Designing a minibinder against a bacterial acylphosphatase

A lone histidine stood out at this site, on a helix that lay beside an exposed strand. The target was an acylphosphatase from the Terrabacteria group, and the binder was an 87-residue helical miniprotein.

Target sequence: MEAVHLLVSGTVQGVGYRAACRRAAESAGATGWVRNLDDGRVEAVVAGSREAVEAMVVWCHEGPRAAVVDRVEAAPLDAPPPGLADRFEVR

Starting binder: MDERDLSPEERRRRLIERLRRIAKARARRNPLFRDVSDEEINRLADESGEELLRKFVVSPEYAERNPDMFLRIWLKLLEKEARRRRQ

Computed backbone of the complex, before any changes:
């Protein structure tokens, strides 16, 4: 099981990014959450198999069609955070 | 050569250089690139590789342990640009 913390910059709020991120996570079999930050970025924690985490990092560079992703910052976590829900959450 | 003496950015750039041949080879076998010249594939790969270095921020250690992630992102950028140009 792996986990990654992600910060996504660009035109990523107000374009359906969080809902699309949840759908991608469900398809990849990843858990975690995604939220909008007050500074305009999207923040996520993604946990799952190595393959699921990789698929989600790759997806984040693209996002939904309306998004323009300028930058993805990824930092591996030592372990999945405690208290993650069974399903990927929009926060 | 000891990659530990290089800056984080230079270490990521060298990883991209090592993956270049693989990325171009995979692009040539992808149906989206069937009608794309080798020269255009080379140009797209170079441009998208520089874009990847600016857009994907990770520690050099994480990047070096996960070269397939870099390759997959790179190929997605190539595919996106090829689709745009075919329209």
């Amino acid at each position: 099981m792996e986990a990654v913390h992600l910060l996504v910059s660009g035109t990523v709020q107000g374009v359906g990014y969080r809902a699309a991120c949840r759908r991608a996570a469900e398809s990849a079999g990843a858990t975690g959450w995604v939220r909008n930050l007050d500074d305009g970025r999207v923040e996520a924690v993604v946990a799952g198999s190595r393959e699921a985490v990789e698929a989600m990092v790759v997806w984040c560079h693209e996002g939904p069609r309306a998004a323009v992703v300028d930058r993805v910052e990824a930092a591996p976590l030592d372990a999945p955070p405690p208290g993650l829900a069974d399903r990927f959450e929009v926060r | 050569m000891d990659e530990r003496d290089l800056s984080p950015e230079e270490r990521r750039r060298r990883l991209i250089e090592r993956l270049r041949r693989i990325a171009k080879a995979r692009a040539r076998r992808n149906p989206l690139f069937r009608d794309v010249s080798d020269e255009e594939i080379n140009r797209l790969a170079d441009e998208s590789g520089e874009e990847l270095l600016r857009k994907f921020v990770v520690s050099p250690e994480y990047a070096e342990r996960n070269p397939d992630m870099f390759l997959r992102i790179w190929l997605k950028l190539l595919e996106k640009e090829a689709r745009r140009r075919r329209q």

Every structure and binding effect described here was computed, not measured.

At the start, binder residues Lys55 and Val57 paired backbone to backbone with the target's strand at Val72 and Ala74. Binder Phe56 rested against the histidine, His61, while binder Met69, Arg72, Ile73 and Lys76 lay along the target's helix. All swaps were made in the binder, each time on the baseline, meaning the best design so far.

Trial 1. With Val57→Tyr and Arg72→Phe, predicted affinity decreased sharply. Binder Val57 had lain against target Arg71 and Glu73, and binder Arg72 had formed a salt bridge with target Glu54. Phenylalanine cannot make that bridge, but the variant had no reliable pose to show which swap mattered. The baseline stood.

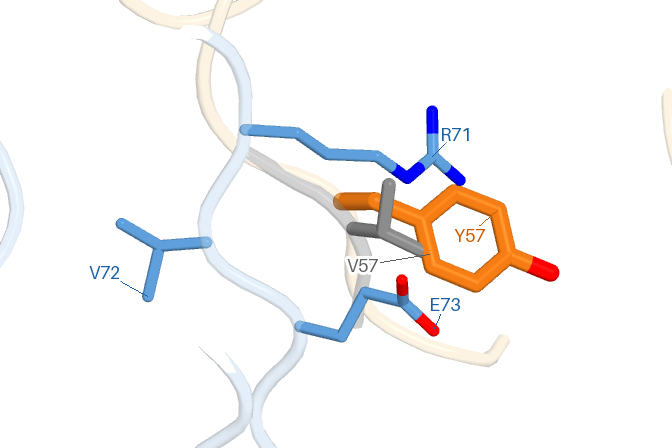
Val57→Tyr beside target Arg71, Val72 and Glu73, with the old side chain gray, the new one orange and the target's residues blue. Dashes in these pictures mark polar contacts in a single prediction; some don't hold up in repeat predictions, and the text doesn't count them.

Trial 2. Ile16→Val with Phe56→Thr was favored by the calculation. Binder position 16 made no lasting target contact either way. Phe56 had spread across target Val57, His61, Val72 and Ala74, whereas the smaller threonine touched only His61 and hydrogen-bonded to it. A polar partner may suit that histidine, though the swaps were not separated. Both entered the baseline.

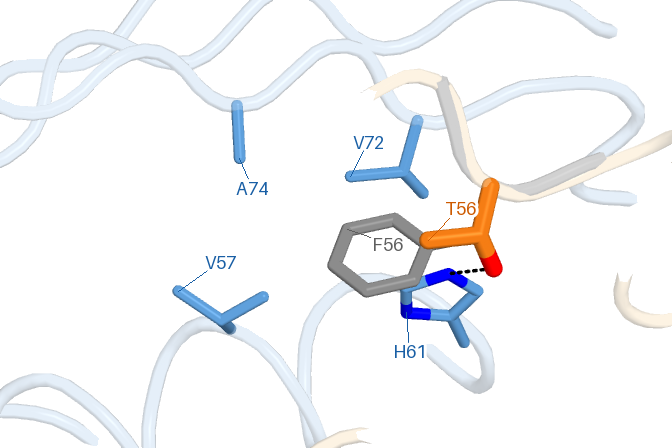
Phe56→Thr among target Val57, His61, Val72 and Ala74.

Trial 3. Lys55→Leu and Asn66→Asp were computed to be strongly unfavorable. Binder Lys55 had hydrogen-bonded to the backbone of target Val69, and binder Asn66 to target Arg50. Leucine's side chain cannot hydrogen-bond, and aspartate might have been repelled by target Glu54, but the model could not place this binder with confidence. Neither swap was kept.

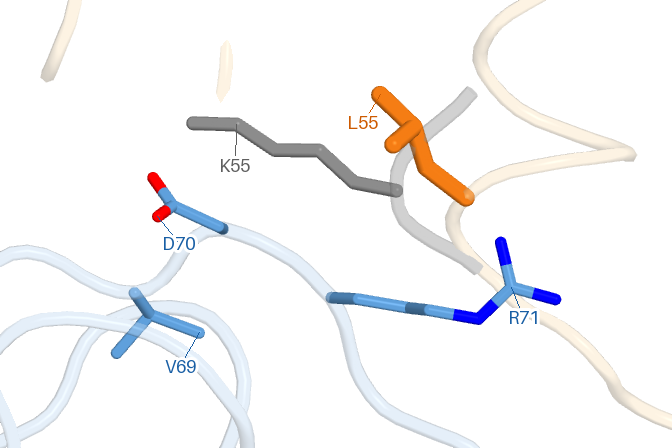
Lys55→Leu near target Val69, Asp70 and Arg71.

Trial 4. Asn66→Tyr with Arg72→Asn brought a large decrease in predicted affinity. The tyrosine traded a hydrogen bond with target Arg50 for one with Glu2, and leaned on Arg50 and Glu54. The short asparagine only grazed target Val58, which arginine had covered. Binder Tyr62 gained contact with target Val4, but binder Lys76 lost a salt bridge that the baseline had made with target Glu62. A looser hold on the helix was a plausible cause, and the pair was dropped.

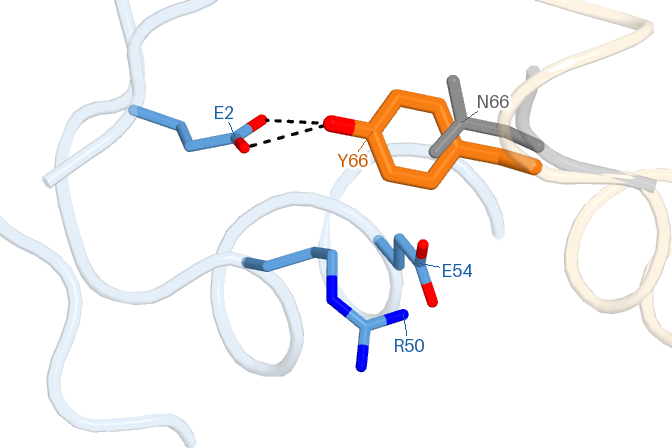
Asn66→Tyr with target Glu2, Arg50 and Glu54.

Trial 5. Tyr62→Ile, Arg65→Glu and Ile73→Thr were heavily disfavored by the calculation. Binder Tyr62 had rested on target Pro76, the backbone of Arg65 had bonded to target Arg50, and Ile73 had covered target Val58 and His61. Shrinking the nonpolar surfaces may have hurt, although no dependable pose emerged. The baseline stayed.

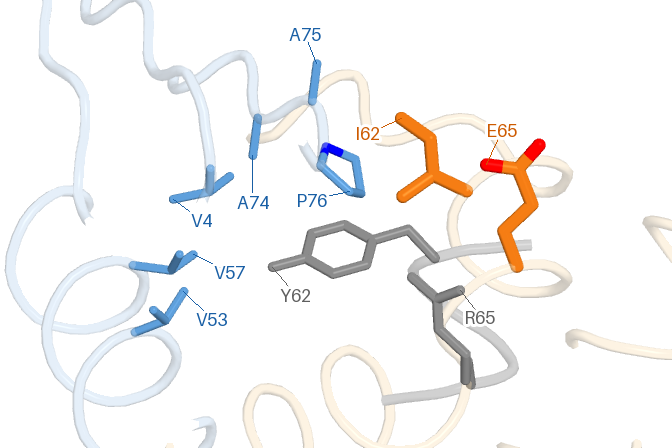
Tyr62→Ile and Arg65→Glu, with target Val4, Val53, Val57 and Ala74 to Pro76.

Trial 6. Predicted affinity increased with Arg65→Glu and Asn66→His. Binder position 65 kept its hydrogen bond to target Arg50, which ran through the binder's backbone, and a negative charge may have been a better neighbor for that arginine. The histidine gave up asparagine's hydrogen bond and laid its ring against target Arg50 and Glu54. Both were carried forward, so Arg65→Glu alone was unlikely to explain the previous trial.

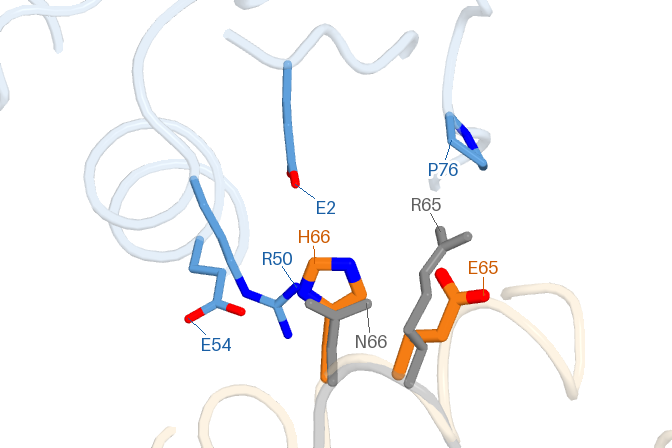
Asn66→His and Arg65→Glu beside target Glu2, Arg50, Glu54 and Pro76.

Trial 7. The calculation strongly disfavored Lys55→Glu with Tyr62→Lys. Binder Lys55 had touched target Val69 and Asp70, and Tyr62 had covered target Pro76. One swap reversed a charge and the other replaced a ring with a flexible, charged chain. With no credible pose, their effects could not be untangled, and both were discarded.

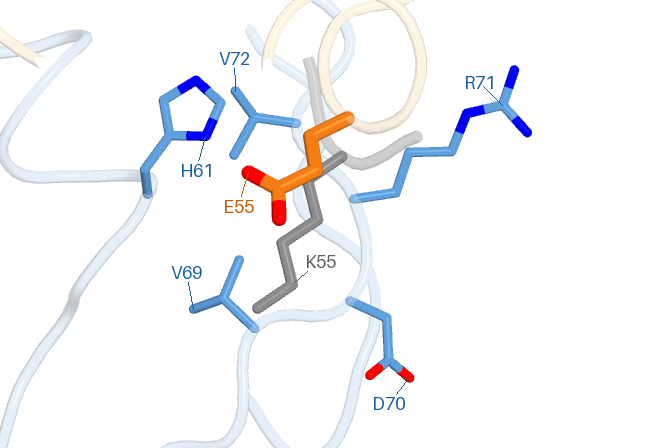
Lys55→Glu near target His61 and Val69 to Val72.

Trial 8. Arg12→Met, Ser59→Pro and Tyr62→Phe together were computed to be favorable. Binder position 12 stayed clear of the interface. Serine had made no consistent contact, but proline settled against target Pro76, which the ring at binder position 62 still touched. Proline may have both stiffened the loop and added nonpolar cover. All three joined the baseline.

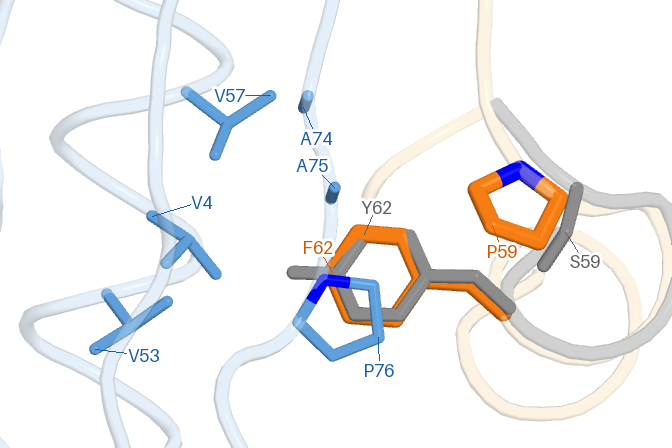
Tyr62→Phe and Ser59→Pro, with target Val4, Val53, Val57 and Ala74 to Pro76.

Trial 9. Under Pro59→Ile, Arg72→Tyr and Lys80→His, predicted affinity decreased steeply. The isoleucine still met target Pro76, the tyrosine still met target Val58, and binder position 80 remained out of contact. The losses lay elsewhere: binder Lys55 left target Asp70, and binder Lys76 left target Val58 and Glu62. This suggested a subtly shifted fit, and the swaps were set aside.

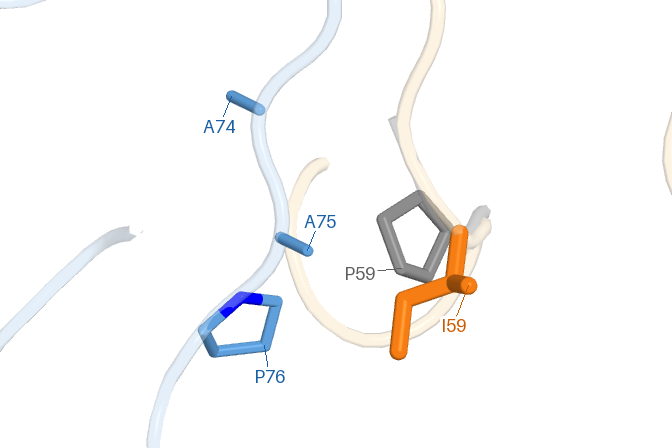
Pro59→Ile beside target Ala74, Ala75 and Pro76.

Trial 10. Phe62→Tyr with Lys80→Arg left predicted affinity essentially unchanged. Either ring covered target Pro76, and neither residue at binder position 80 engaged the target. Binder His66 lost a hydrogen bond it had by then formed with target Glu54, at little apparent cost. The ring seemed to matter more than its hydroxyl, and the baseline was retained.

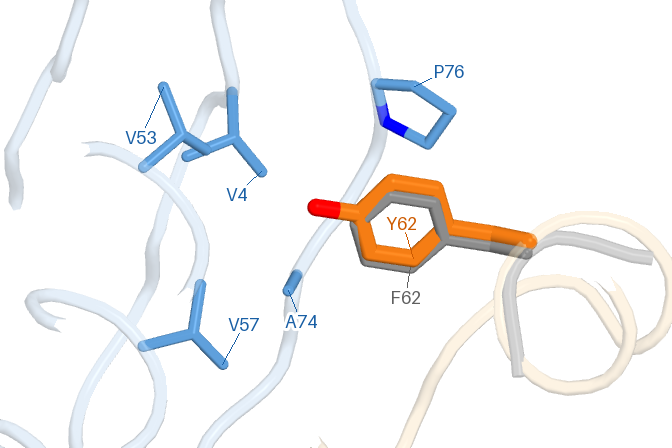
Phe62→Tyr among target Val4, Val53, Val57, Ala74 and Pro76.

Trial 11. Glu65→Lys and Met69→Gln were computed to be highly unfavorable. Binder Glu65 had bonded through its backbone to target Arg50, and Met69 had nestled against target Glu54 and Val57. Lysine would bring like charges together, and glutamine would put a polar amide against a valine. These were only inferences, since the pose was uncertain. Neither swap survived.

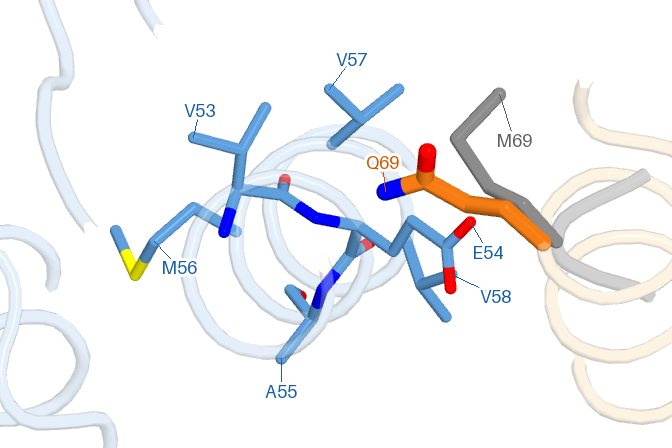
Met69→Gln laid onto the earlier design's pose, beside target Val53 to Val58.

Trial 12. Val57→Phe, Pro59→Ala and Ile73→Arg produced a large decrease in predicted affinity. The original binder residues had touched, respectively, the target's strand, Pro76, and the helix at Val58 and His61. No trustworthy complex formed. As in trial 1, an aromatic had replaced the strand-friendly valine, but again it had company. The baseline held.

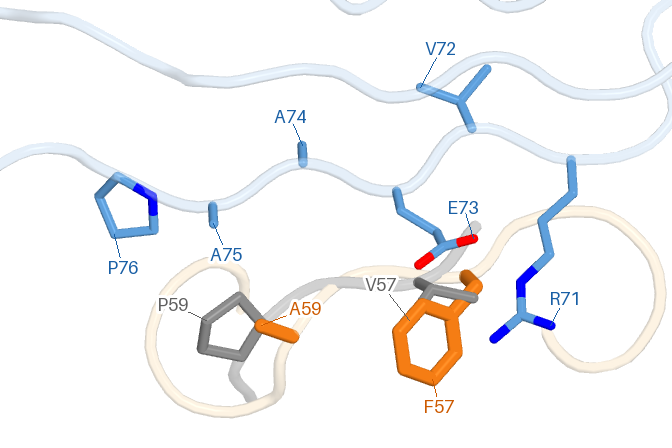
Val57→Phe and Pro59→Ala along target Arg71 to Pro76.

Trial 13. Lys55→Ser with Met69→Ile was disfavored by the calculation. The serine kept the backbone pairing with target Val72 and hydrogen-bonded to His61, but gave up Val69 and Asp70. The isoleucine retained methionine's partners and added target Val58. The new contacts evidently did not compensate, and the pair was rejected.

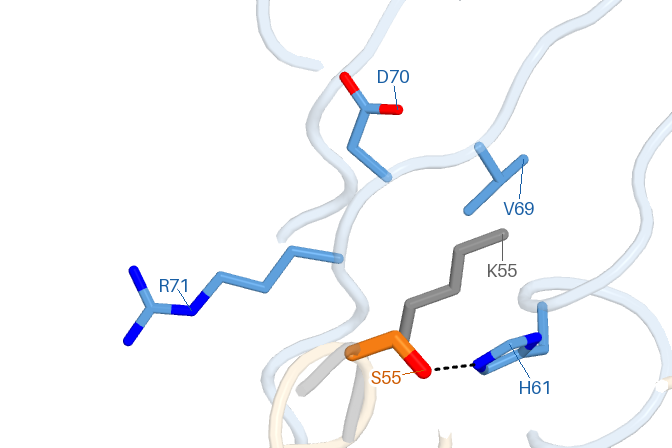
Lys55→Ser with target His61, Val69, Asp70 and Arg71.

Trial 14. Predicted affinity decreased greatly with Met69→Gln and Lys76→Tyr. Glutamine still touched target Glu54 and Val57, perhaps suiting the valine less well than methionine had. Tyrosine rested on target Glu62 without lysine's salt bridge or its contact with Val58, and binder His66 lost its hydrogen bond to target Glu54. The baseline went unchanged.

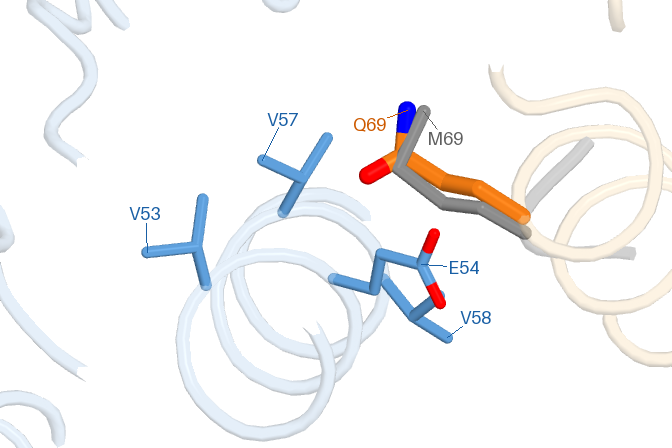
Met69→Gln beside target Val53, Glu54, Val57 and Val58.

Trial 15. The calculation favored Lys24→Ile with Arg86→Leu. Neither binder position held a persistent target contact before or after, so the contacts did not explain the gain. Both swaps were adopted.

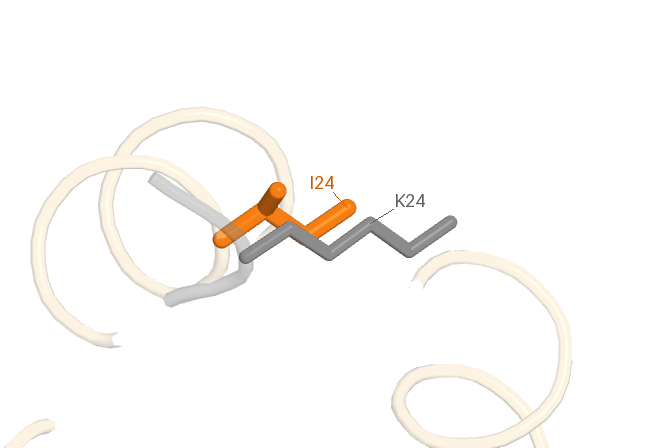
Lys24→Ile, with no target residue close enough to be drawn.

Trial 16. Lys55→Glu and Lys76→Pro were computed to be roughly neutral. Glutamate kept only the backbone pairing with target Val72, and proline lost lysine's contacts with target Val58 and Glu62. Neither lysine therefore seemed essential in this baseline, which cast suspicion on Tyr62→Lys in trial 7 and Met69→Gln in trial 14, though those baselines differed. The swaps were not kept.

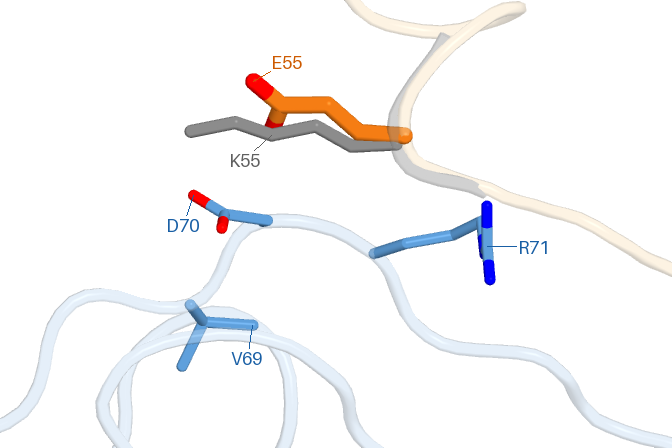
Lys55→Glu near target Val69, Asp70 and Arg71.

Trial 17. Leu77→Phe with Glu81→Arg made no appreciable difference to predicted affinity. The phenylalanine reached target His61, which leucine had not, while binder position 81 stayed off the target. The extra contact brought no evident benefit, and the baseline remained.

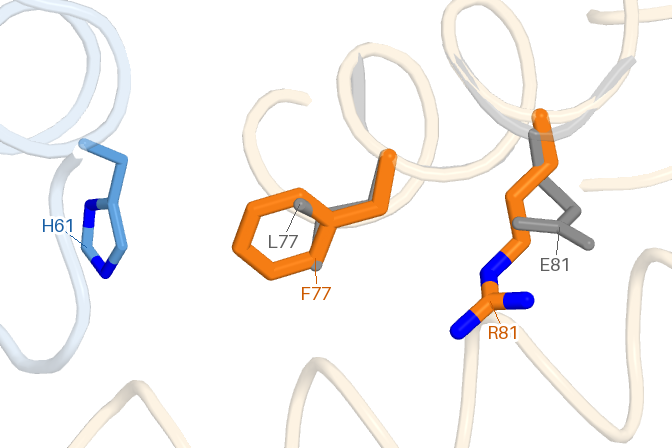
Leu77→Phe and Glu81→Arg, with target His61.

Trial 18. Val58→Phe, Glu65→Pro and His66→Tyr were strongly disfavored by the calculation. Binder Val58 had touched only target Ala74; phenylalanine also reached Val57, His61 and Val72, and binder Phe62 gained Ala74. However, binder Thr56 lost its hydrogen bond to target His61, perhaps crowded out. Proline lost the backbone bond to target Arg50, and tyrosine lost Glu54. All three were dropped.

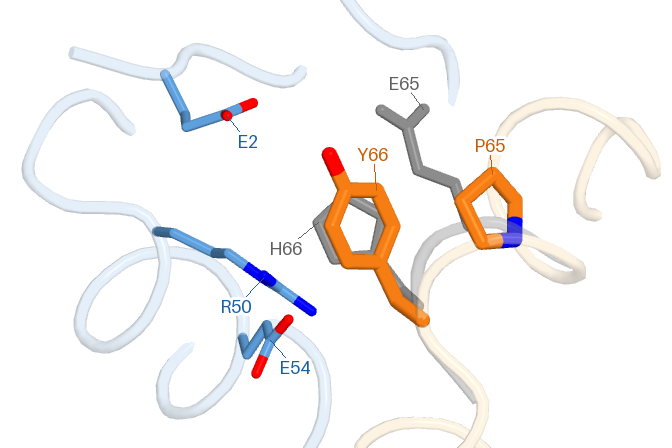
His66→Tyr and Glu65→Pro beside target Glu2, Arg50 and Glu54.

The best design was the baseline from trial 15, carrying Arg12→Met, Ile16→Val, Lys24→Ile, Phe56→Thr, Ser59→Pro, Tyr62→Phe, Arg65→Glu, Asn66→His and Arg86→Leu. Its predicted affinity was far higher than at the start, and its interface was modelled with confidence.

Final binder: MDERDLSPEERMRRLVERLRRIAIARARRNPLFRDVSDEEINRLADESGEELLRKTVVPPEFAEEHPDMFLRIWLKLLEKEARRRLQ

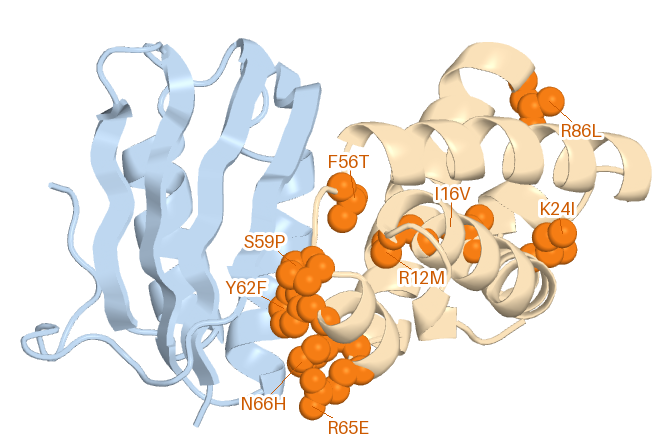
The final complex, target pale blue and binder pale orange, with side chains that differ from the start as orange spheres.

Because swaps always came in groups, the lessons were inferences. The predictions favored backbone pairing of binder positions 55 and 57 with target Val72 and Ala74, compact valines at 57 and 58, and a small hydrogen-bonding residue at 56 facing target His61. Over target Pro76 they favored proline at binder position 59 and an aromatic ring at 62. Near target Arg50 and Glu54 they favored glutamate at 65 and histidine at 66. Along the target's helix, at Val57 and Val58, they favored nonpolar Met69 and Ile73 on the binder, with the long arm of Arg72, while the lysines at 55 and 76 appeared replaceable in at least one combination. The changes to avoid, on these predictions, were aromatics at binder positions 57, 58 and 72, tyrosine at 66, loss of the ring at 62, and polar side chains at 69 or 73.